The target is a gamma-glutamylcyclotransferase AIG2-like domain-containing protein.

Target sequence: MSFYFAYGVSLNRKLMAERCAGCKPTVSATLANYQLVFTGWSRVFHGATASLKPFRGAHVKGGVYEVPDAALKKLDVAEGFPAQCIKQNVTVNTETGESLACFTYAPAHQSAEGKPAAEYLALLQQGYREWGLV

Starting minibinder: QSPETRDKIKNMKIYLKMDSMRNFLRDVKEFSPEELRLLYRAIEKLREAFRRRGREEGVRAVEEGMRAVERALQ

Predicted structure:
């Protein structure tokens, strides 16, 4: 059992259910000392997508999923790991005030900042609503 | 008014709801004076919605956005 910190389109629970059978939403959380930026260009979304930039004093909002060990390979494939991203360990602060060790996905390279497509932002906002982040 | 302008304003409101001022400040520069006036009115309504719900953090983010629009109109 691992904890996955989502901060992009995987916040959308319908999308995540398709990517990871058996993954369960648990609690919202924040990742301290990172800033949410939009970088690169996604062939799927036709624009920049959410990425993490180290930045003292900033925070990135997101949600935590419980990921059964059996589901990790499928989630990795859906996220494009290891070919398209890296997997890194982070510690998040849950809405209940606890620290929780998680993994998350981030772009393999720090690509140039760009504009996300409107459809991508709409999905991200929907995910934020589902997790009470707005 | 146009679909393009409506989408641009929608995106700017999303940036404020996500507390993503970095992207708001980048994109506000692409608005015409007429679009900036429309944007100002749209986020003014968003501020009032946050006020009604007691969302003080949201109010502060929107107010920063409103100041940025005012600067762009100068």
């Amino acid at each position: 059992m691992s904890f996955y910190f989502a901060y992009g389109v995987s916040l959308n629970r319908k999308l995540m259910a398709e990517r990871c059978a058996g993954c369960k939403p648990t609690v919202s959380a924040t990742l301290a000392n990172y800033q949410l930026v939009f970088t690169g260009w996604s062939r799927v979304f036709h624009g920049a997508t959410a990425s993490l930039k180290p930045f003292r004093g900033a925070h990135v909002k997101g949600g935590v999923y419980e990921v059964p060990d059996a589901a990790l390979k499928k989630l990795d494939v859906a996220e494009g790991f290891p070919a398209q991203c890296i997997k890194q360990n982070v510690t998040v602060n849950t809405e209940t005030g606890e620290s929780l060790a998680c993994f998350t996905y981030a772009p393999a390279h720090q690509s140039a900042e760009g504009k996300p497509a409107a459809e991508y932002l709409a999905l991200l906002q929907q995910g934020y609503r589902e997790w009470g982040l707005v | 008014q146009s679909p393009e302008t409506r989408d641009k304003i929608k995106n700017m409101k999303i940036y404020l709801k996500m507390d993503s001022m970095r992207n708001f400040l980048r994109d506000v520069k692409e608005f015409s004076p007429e679009e900036l006036r429309l944007l100002y009115r749209a986020i003014e309504k968003l501020r009032e919605a946050f006020r009604r719900r007691g969302r003080e953090e949201g109010v502060r983010a929107v107010e920063e956005g409103m100041r940025a629009v005012e600067r762009a109109l100068q």

Every structure and binding outcome here was predicted by computation, and none was measured.

## Step 1: M18E

M18, on the binder's first helix, rested against the target's L124 and Y128. Swapping it for glutamate was predicted to leave the binder far less able to bind. No reliable bound pose emerged, probably because a charged carboxylate is costly to bury against leucine and an aromatic ring. The starting design remained the running best.

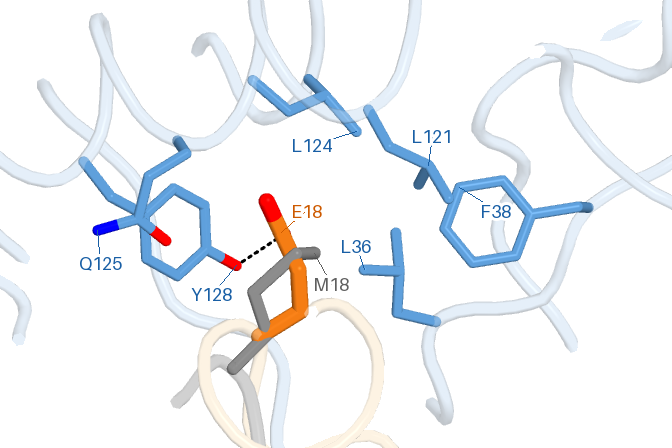
M18E beside target L124 and Y128, with the old side chain in gray, the new one in orange and target residues in blue. Dashes in these pictures mark polar contacts in a single prediction; the description keeps to bonds found in a majority of the models.

## Step 2: Y15G + R26Y

The binder's Y15 lay against target P116 and L121, while R26, on the second helix, hydrogen-bonded to the backbone of target G114. Predicted binding was judged far worse than the running best's, and the pair was dropped. The variant could not be placed with confidence. Glycine removes a packing side chain and tends to loosen helices, but the tyrosine at 26 could also have been responsible.

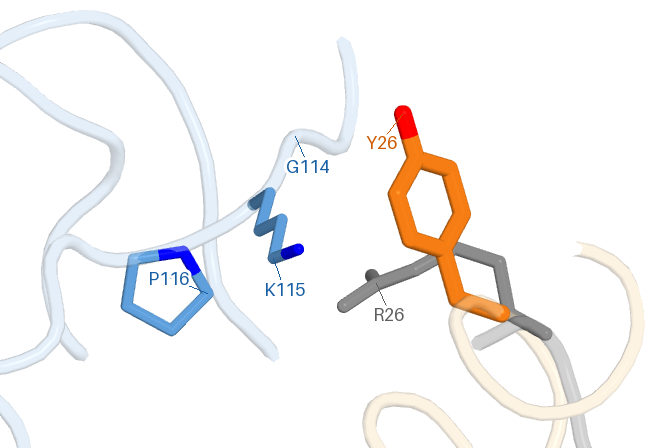
R26Y beside target G114, K115 and P116.

## Step 3: D27T + R55H

D27, on the binder's second helix, only grazed target K115, and the loop residue R55 hydrogen-bonded to the backbone of target V134. Modelled binding was essentially unaffected, so neither swap was kept.

T27 had no lasting contact, and H55 leaned on V134 without the hydrogen bond. The binder's R26 traded its bond to G114 for a salt bridge with target E113. These exchanges may have roughly cancelled out.

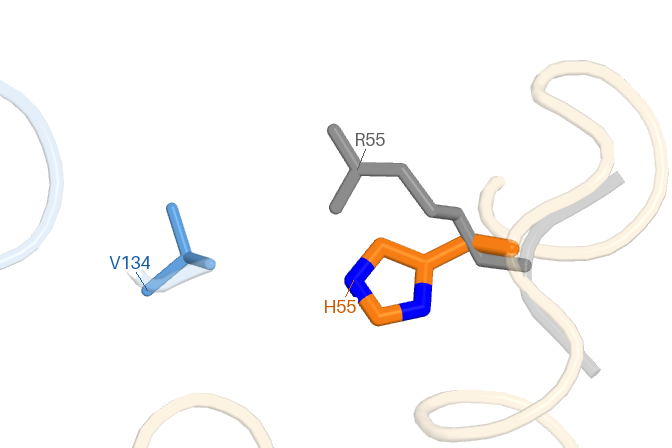
R55H next to target V134.

## Step 4: E30D

E30, on the binder's second helix, formed a salt bridge with target K115. Computed affinity with aspartate turned out about the same, and the running best stood. D30 preserved the bridge, and the binder's D27 settled against K115 too. The lysine was apparently flexible enough to meet an acid one carbon shorter.

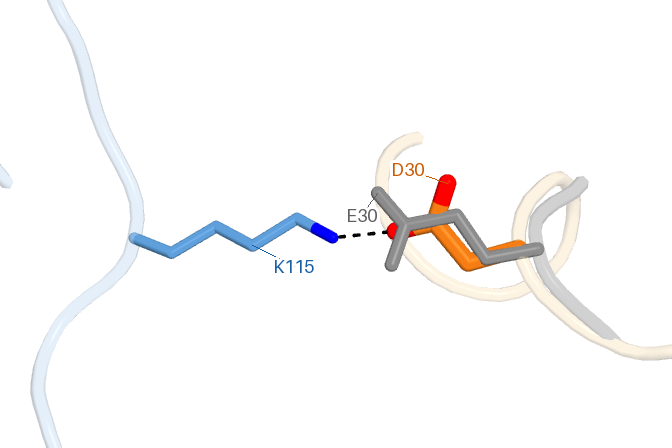
E30D next to target K115.

## Step 5: R26Y + R55I

Both of these binder arginines hydrogen-bonded to the target's backbone, R26 at G114 and R55 at V134. In the prediction, the variant performed far worse than the running best and was set aside.

It had no dependable pose to inspect. Both bonds had vanished harmlessly in step 3, so their loss alone seemed a poor explanation. R26Y had now appeared in two large setbacks, making it a suspect, though it was never tested alone.

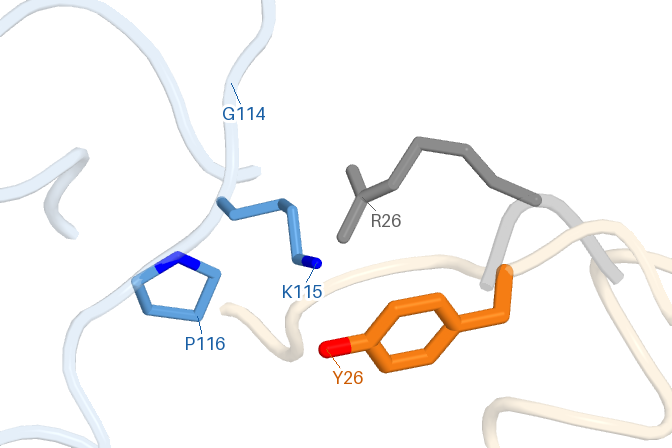
R26Y near target G114, K115 and P116, with the variant laid onto the earlier design's pose.

## Step 6: K17D + S20W

The binder's K17, on the first helix, brushed target Q125 and V134, while S20, in the following loop, skimmed L36 and F38. The swaps were expected to leave the binder less able to bind, and were not kept. No convincing complex was found. Tryptophan may have been too bulky for the loop, or aspartate may have unsettled the helix.

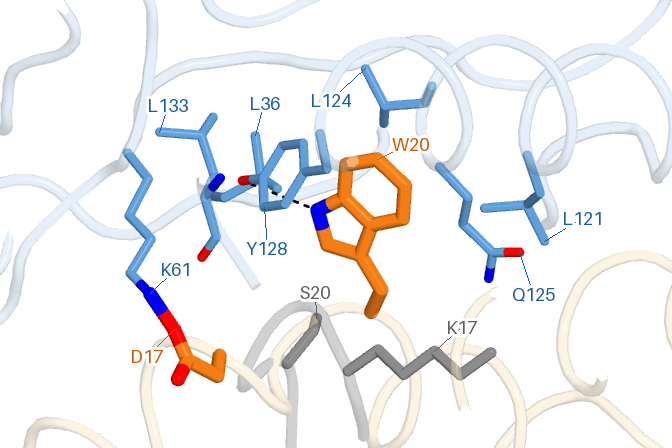
S20W and K17D among target residues including L36, K61, Q125 and Y128.

## Step 7: N23Q

N23, on the binder's second helix, sat against target F38. With glutamine there, predicted binding was judged far better, and the variant became the running best.

Q23 touched both F38 and P116, suggesting that one extra methylene let it span the two target rings. Elsewhere, the binder's K17 gained a hydrogen bond to target Q125, while R22 lost touch with V37 and R26 gave up its bond to G114.

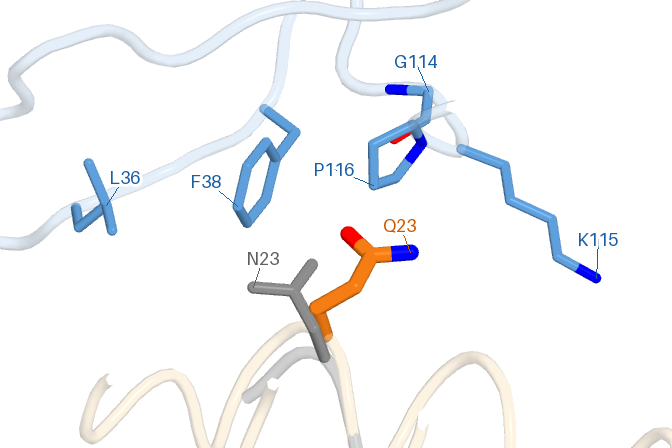
N23Q with target F38, P116 and their neighbours.

## Step 8: M18I

The binder's M18 still lay on target L124 and Y128. With isoleucine, modelled binding improved, and the swap was carried forward.

I18 kept the same partners, while the binder's R22 gained a hydrogen bond to target Q35 and its E57 a salt bridge with K61. Unlike glutamate, isoleucine preserved the site's hydrophobic character. Being less flexible than methionine, it may also have had less freedom to lose on binding.

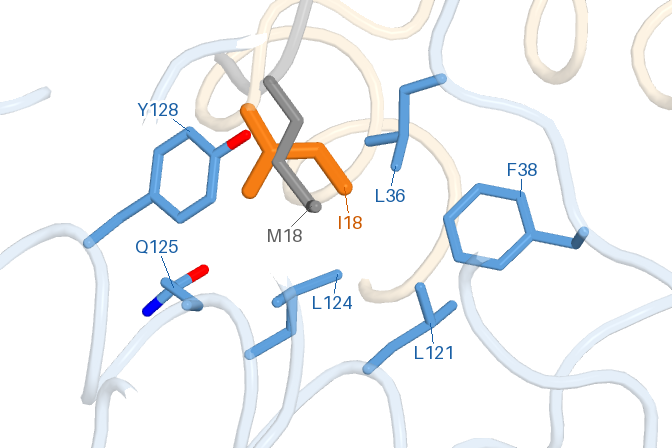
M18I with target L124, Y128 and surrounding residues.

## Step 9: D7Q + D19G

D7, early in the binder's first helix, had no consistent partner, and the loop residue D19 barely reached target H59 and K61. Predicted affinity turned out higher, so both swaps joined the running best.

Q7 now met target A118, which the binder's N11 released, and G19 made no stable contact. The backbone of I18 gained a hydrogen bond to target Y128, while R22 lost its bond to Q35. Glutamine's reach or a more pliable loop could have helped, but the pairing left the credit unresolved.

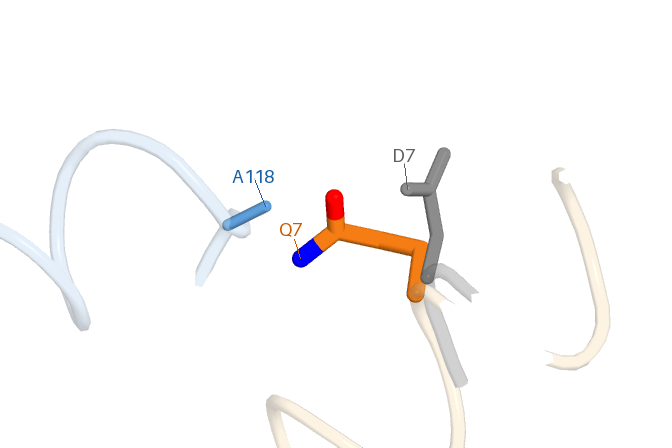
D7Q next to target A118.

## Step 10: Q7F + Q23N

The binder's Q7 touched target A118, and Q23 spanned F38 and P116. This form was predicted to perform far worse than the running best, and both glutamines stayed.

F7 hardly met A118, and N23 retained only F38. The hydrogen bonds from binder K17 and I18 to target Q125 and Y128 also disappeared. Given step 7, shortening residue 23 was probably a major cause, though F7 may have added to it.

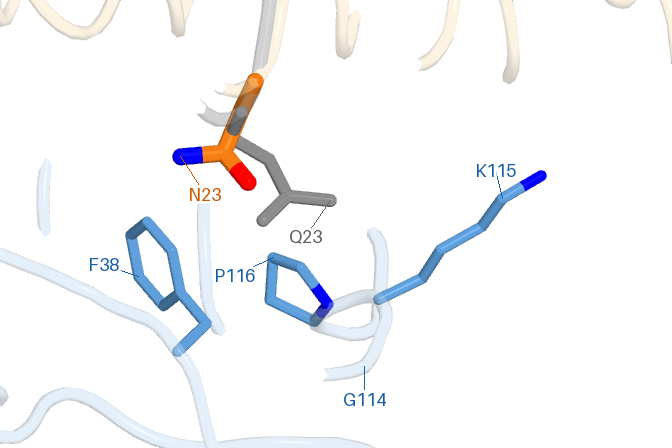
Q23N beside target F38, G114, K115 and P116.

## Step 11: N11I + R22S

N11, on the binder's first helix, contacted target L121. R22, on the second, lay along target Q35 and formed a salt bridge with E113, close to the like-charged K53. The variant was predicted to be far less able to bind and was discarded.

I11 reached both A118 and L121, but the binder's Q7 lost A118. S22 only skimmed target Q35, L36 and V37, although I18 picked up L36 and F38. Serine may have left its site underfilled, or isoleucine may have shifted the first helix.

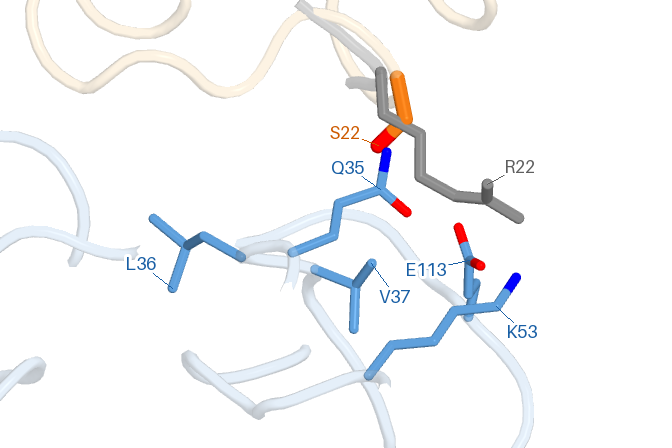
R22S among target Q35, L36, V37, K53 and E113.

## Step 12: R22Y

Here the binder's R22, lying by target Q35, K53 and E113, changed alone. Computed binding was judged roughly equivalent, and arginine stayed.

Y22 rested on Q35, V37 and E113 and hydrogen-bonded to K53 and E113. Those contacts, with relief from charge repulsion, plausibly offset the missing salt bridge and other losses, including the contact between binder Q23 and target P116.

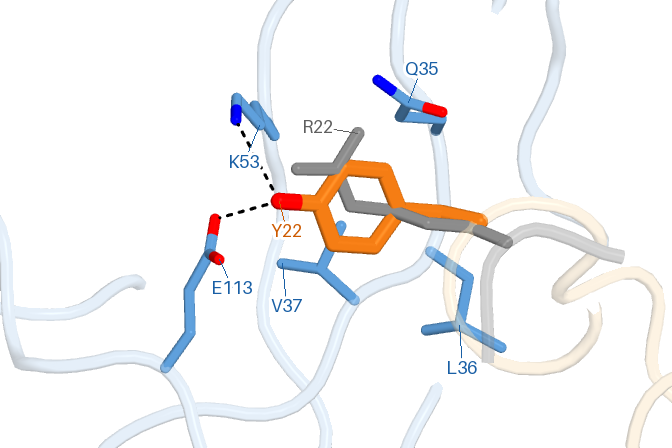
R22Y among target Q35, L36, V37, K53 and E113.

## Step 13: N11G + D27Q

The binder's N11 leaned on target L121, and D27 lightly touched K115. Modelled binding suffered, leaving the running best unchanged.

Q27 settled against K115 and Q23 bonded to the backbone of target G114, but G11 scarcely reached L121. The binder's K17 also lost its packing on Q125, and I18 its bond to Y128. Glycine in the first helix seemed the likelier cause, since it offers little surface and favors disorder, but it was not isolated.

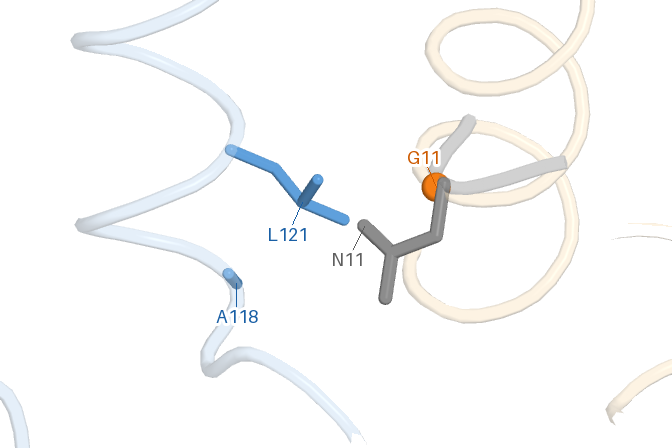
N11G beside target A118 and L121.

## Step 14: R22T

This swap put a small polar residue in place of the binder's R22, which touched target Q35 and paired with E113. Predicted affinity turned out much the same, so it was not adopted.

T22 hydrogen-bonded to Q35, and the binder's S20 and K17 gained hydrogen bonds to target L36 and K61, while E57 lost its salt bridge. Position 22 apparently could do without charge or bulk when other polar contacts compensated.

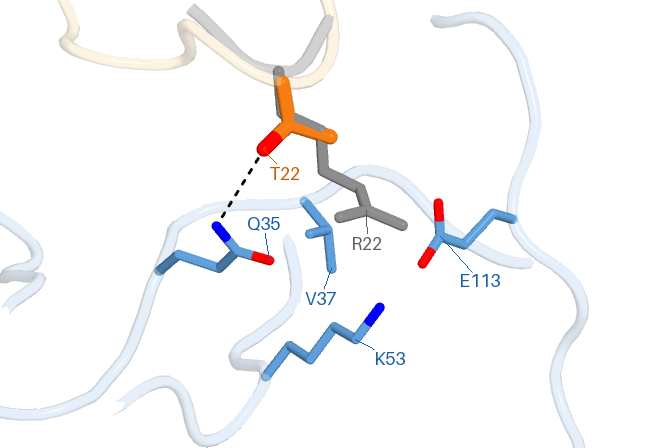
R22T beside target Q35, V37, K53 and E113.

## Step 15: I14Y + I18M

On the binder's first helix, I14 sat against target L121 and Q125, and I18 against L124 and Y128, with a backbone hydrogen bond to the latter. The modelled variant performed worse than the running best, and both isoleucines were retained.

Y14 added target A122, and M18 added L121 and Q125, yet the bond to Y128 and K17's bond to Q125 were lost. Broader contact did not mean a better fit. Undoing step 8 probably contributed, while the tyrosine's share remained unclear.

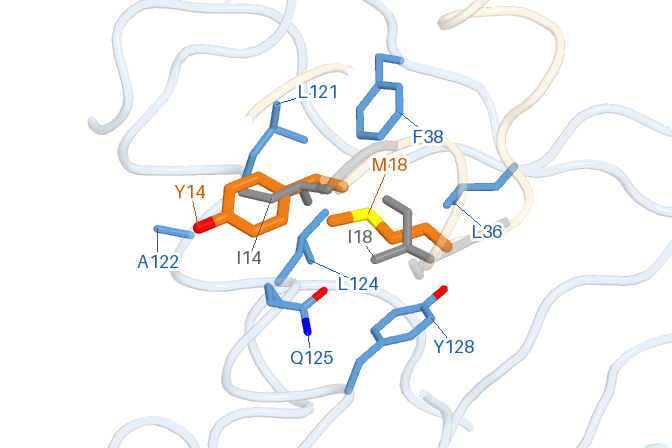
I18M and I14Y with target residues including L121, A122, L124, Q125 and Y128.

## Step 16: Y15L + S20A

The binder's Y15 rested on target P116 and L121, and S20 just grazed L36 and F38. The swaps were predicted to leave the binder better able to bind, and both were kept.

L15 held on to L121 and exchanged P116 for F38, which A20 also met. The binder's I18 reached target L36, N11 regained A118, and K17's backbone bonded to K61 as E57's salt bridge went. Compact nonpolar side chains may have fitted more snugly around F38, though neither swap could be credited alone.

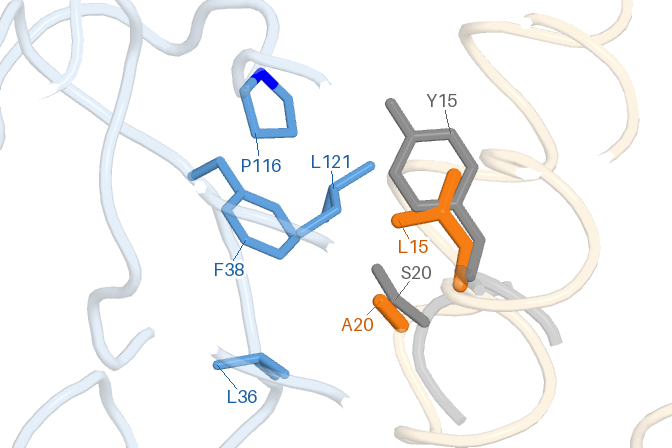
Y15L and S20A beside target L36, F38, P116 and L121.

## What the target wants

The overall best design carried D7Q + Y15L + M18I + D19G + S20A + N23Q. It had a confidently modelled interface and was predicted to bind far better than the start.

Final sequence: QSPETRQKIKNMKILLKIGAMRQFLRDVKEFSPEELRLLYRAIEKLREAFRRRGREEGVRAVEEGMRAVERALQ

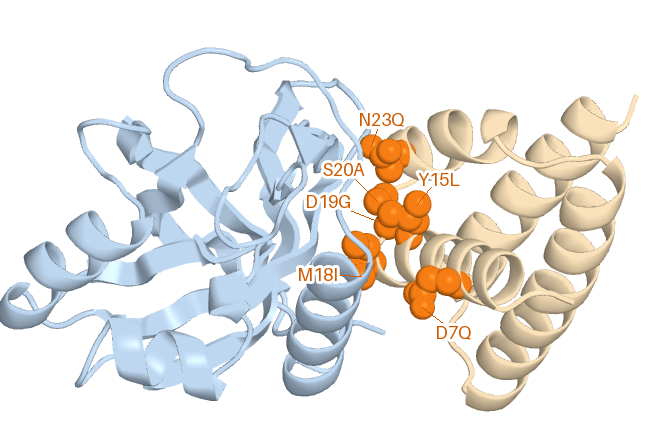
The whole final complex, with the target in pale blue, the binder in pale orange and side chains that differ from the start as orange spheres.

The predictions favor a hydrophobic face on the binder's first helix, with I14, L15 and I18 covering target L36, F38, L121, L124 and Y128. The clearest single preferences are isoleucine at binder position 18 and glutamine at 23, long enough to reach both F38 and P116. Q7 with G19, and L15 with A20, are favored as pairs, and both pairs keep the loop's side chains small.

Polar binder residues surround that core. Q7 and N11 meet target A118, K17 bonds to Q125 and K61, R53 and R55 hold the backbone at the target's C-terminus, and E57 bonds to H59. There is some latitude at the edge: either acid at position 30 can pair with target K115, and arginine, tyrosine and threonine serve about equally at 22.

The predictions argue most directly against glutamate at 18 and the shorter asparagine at 23. On weaker evidence from paired swaps, they also discourage glycine at 11 or 15, tyrosine at 26, K17D + S20W and N11I + R22S.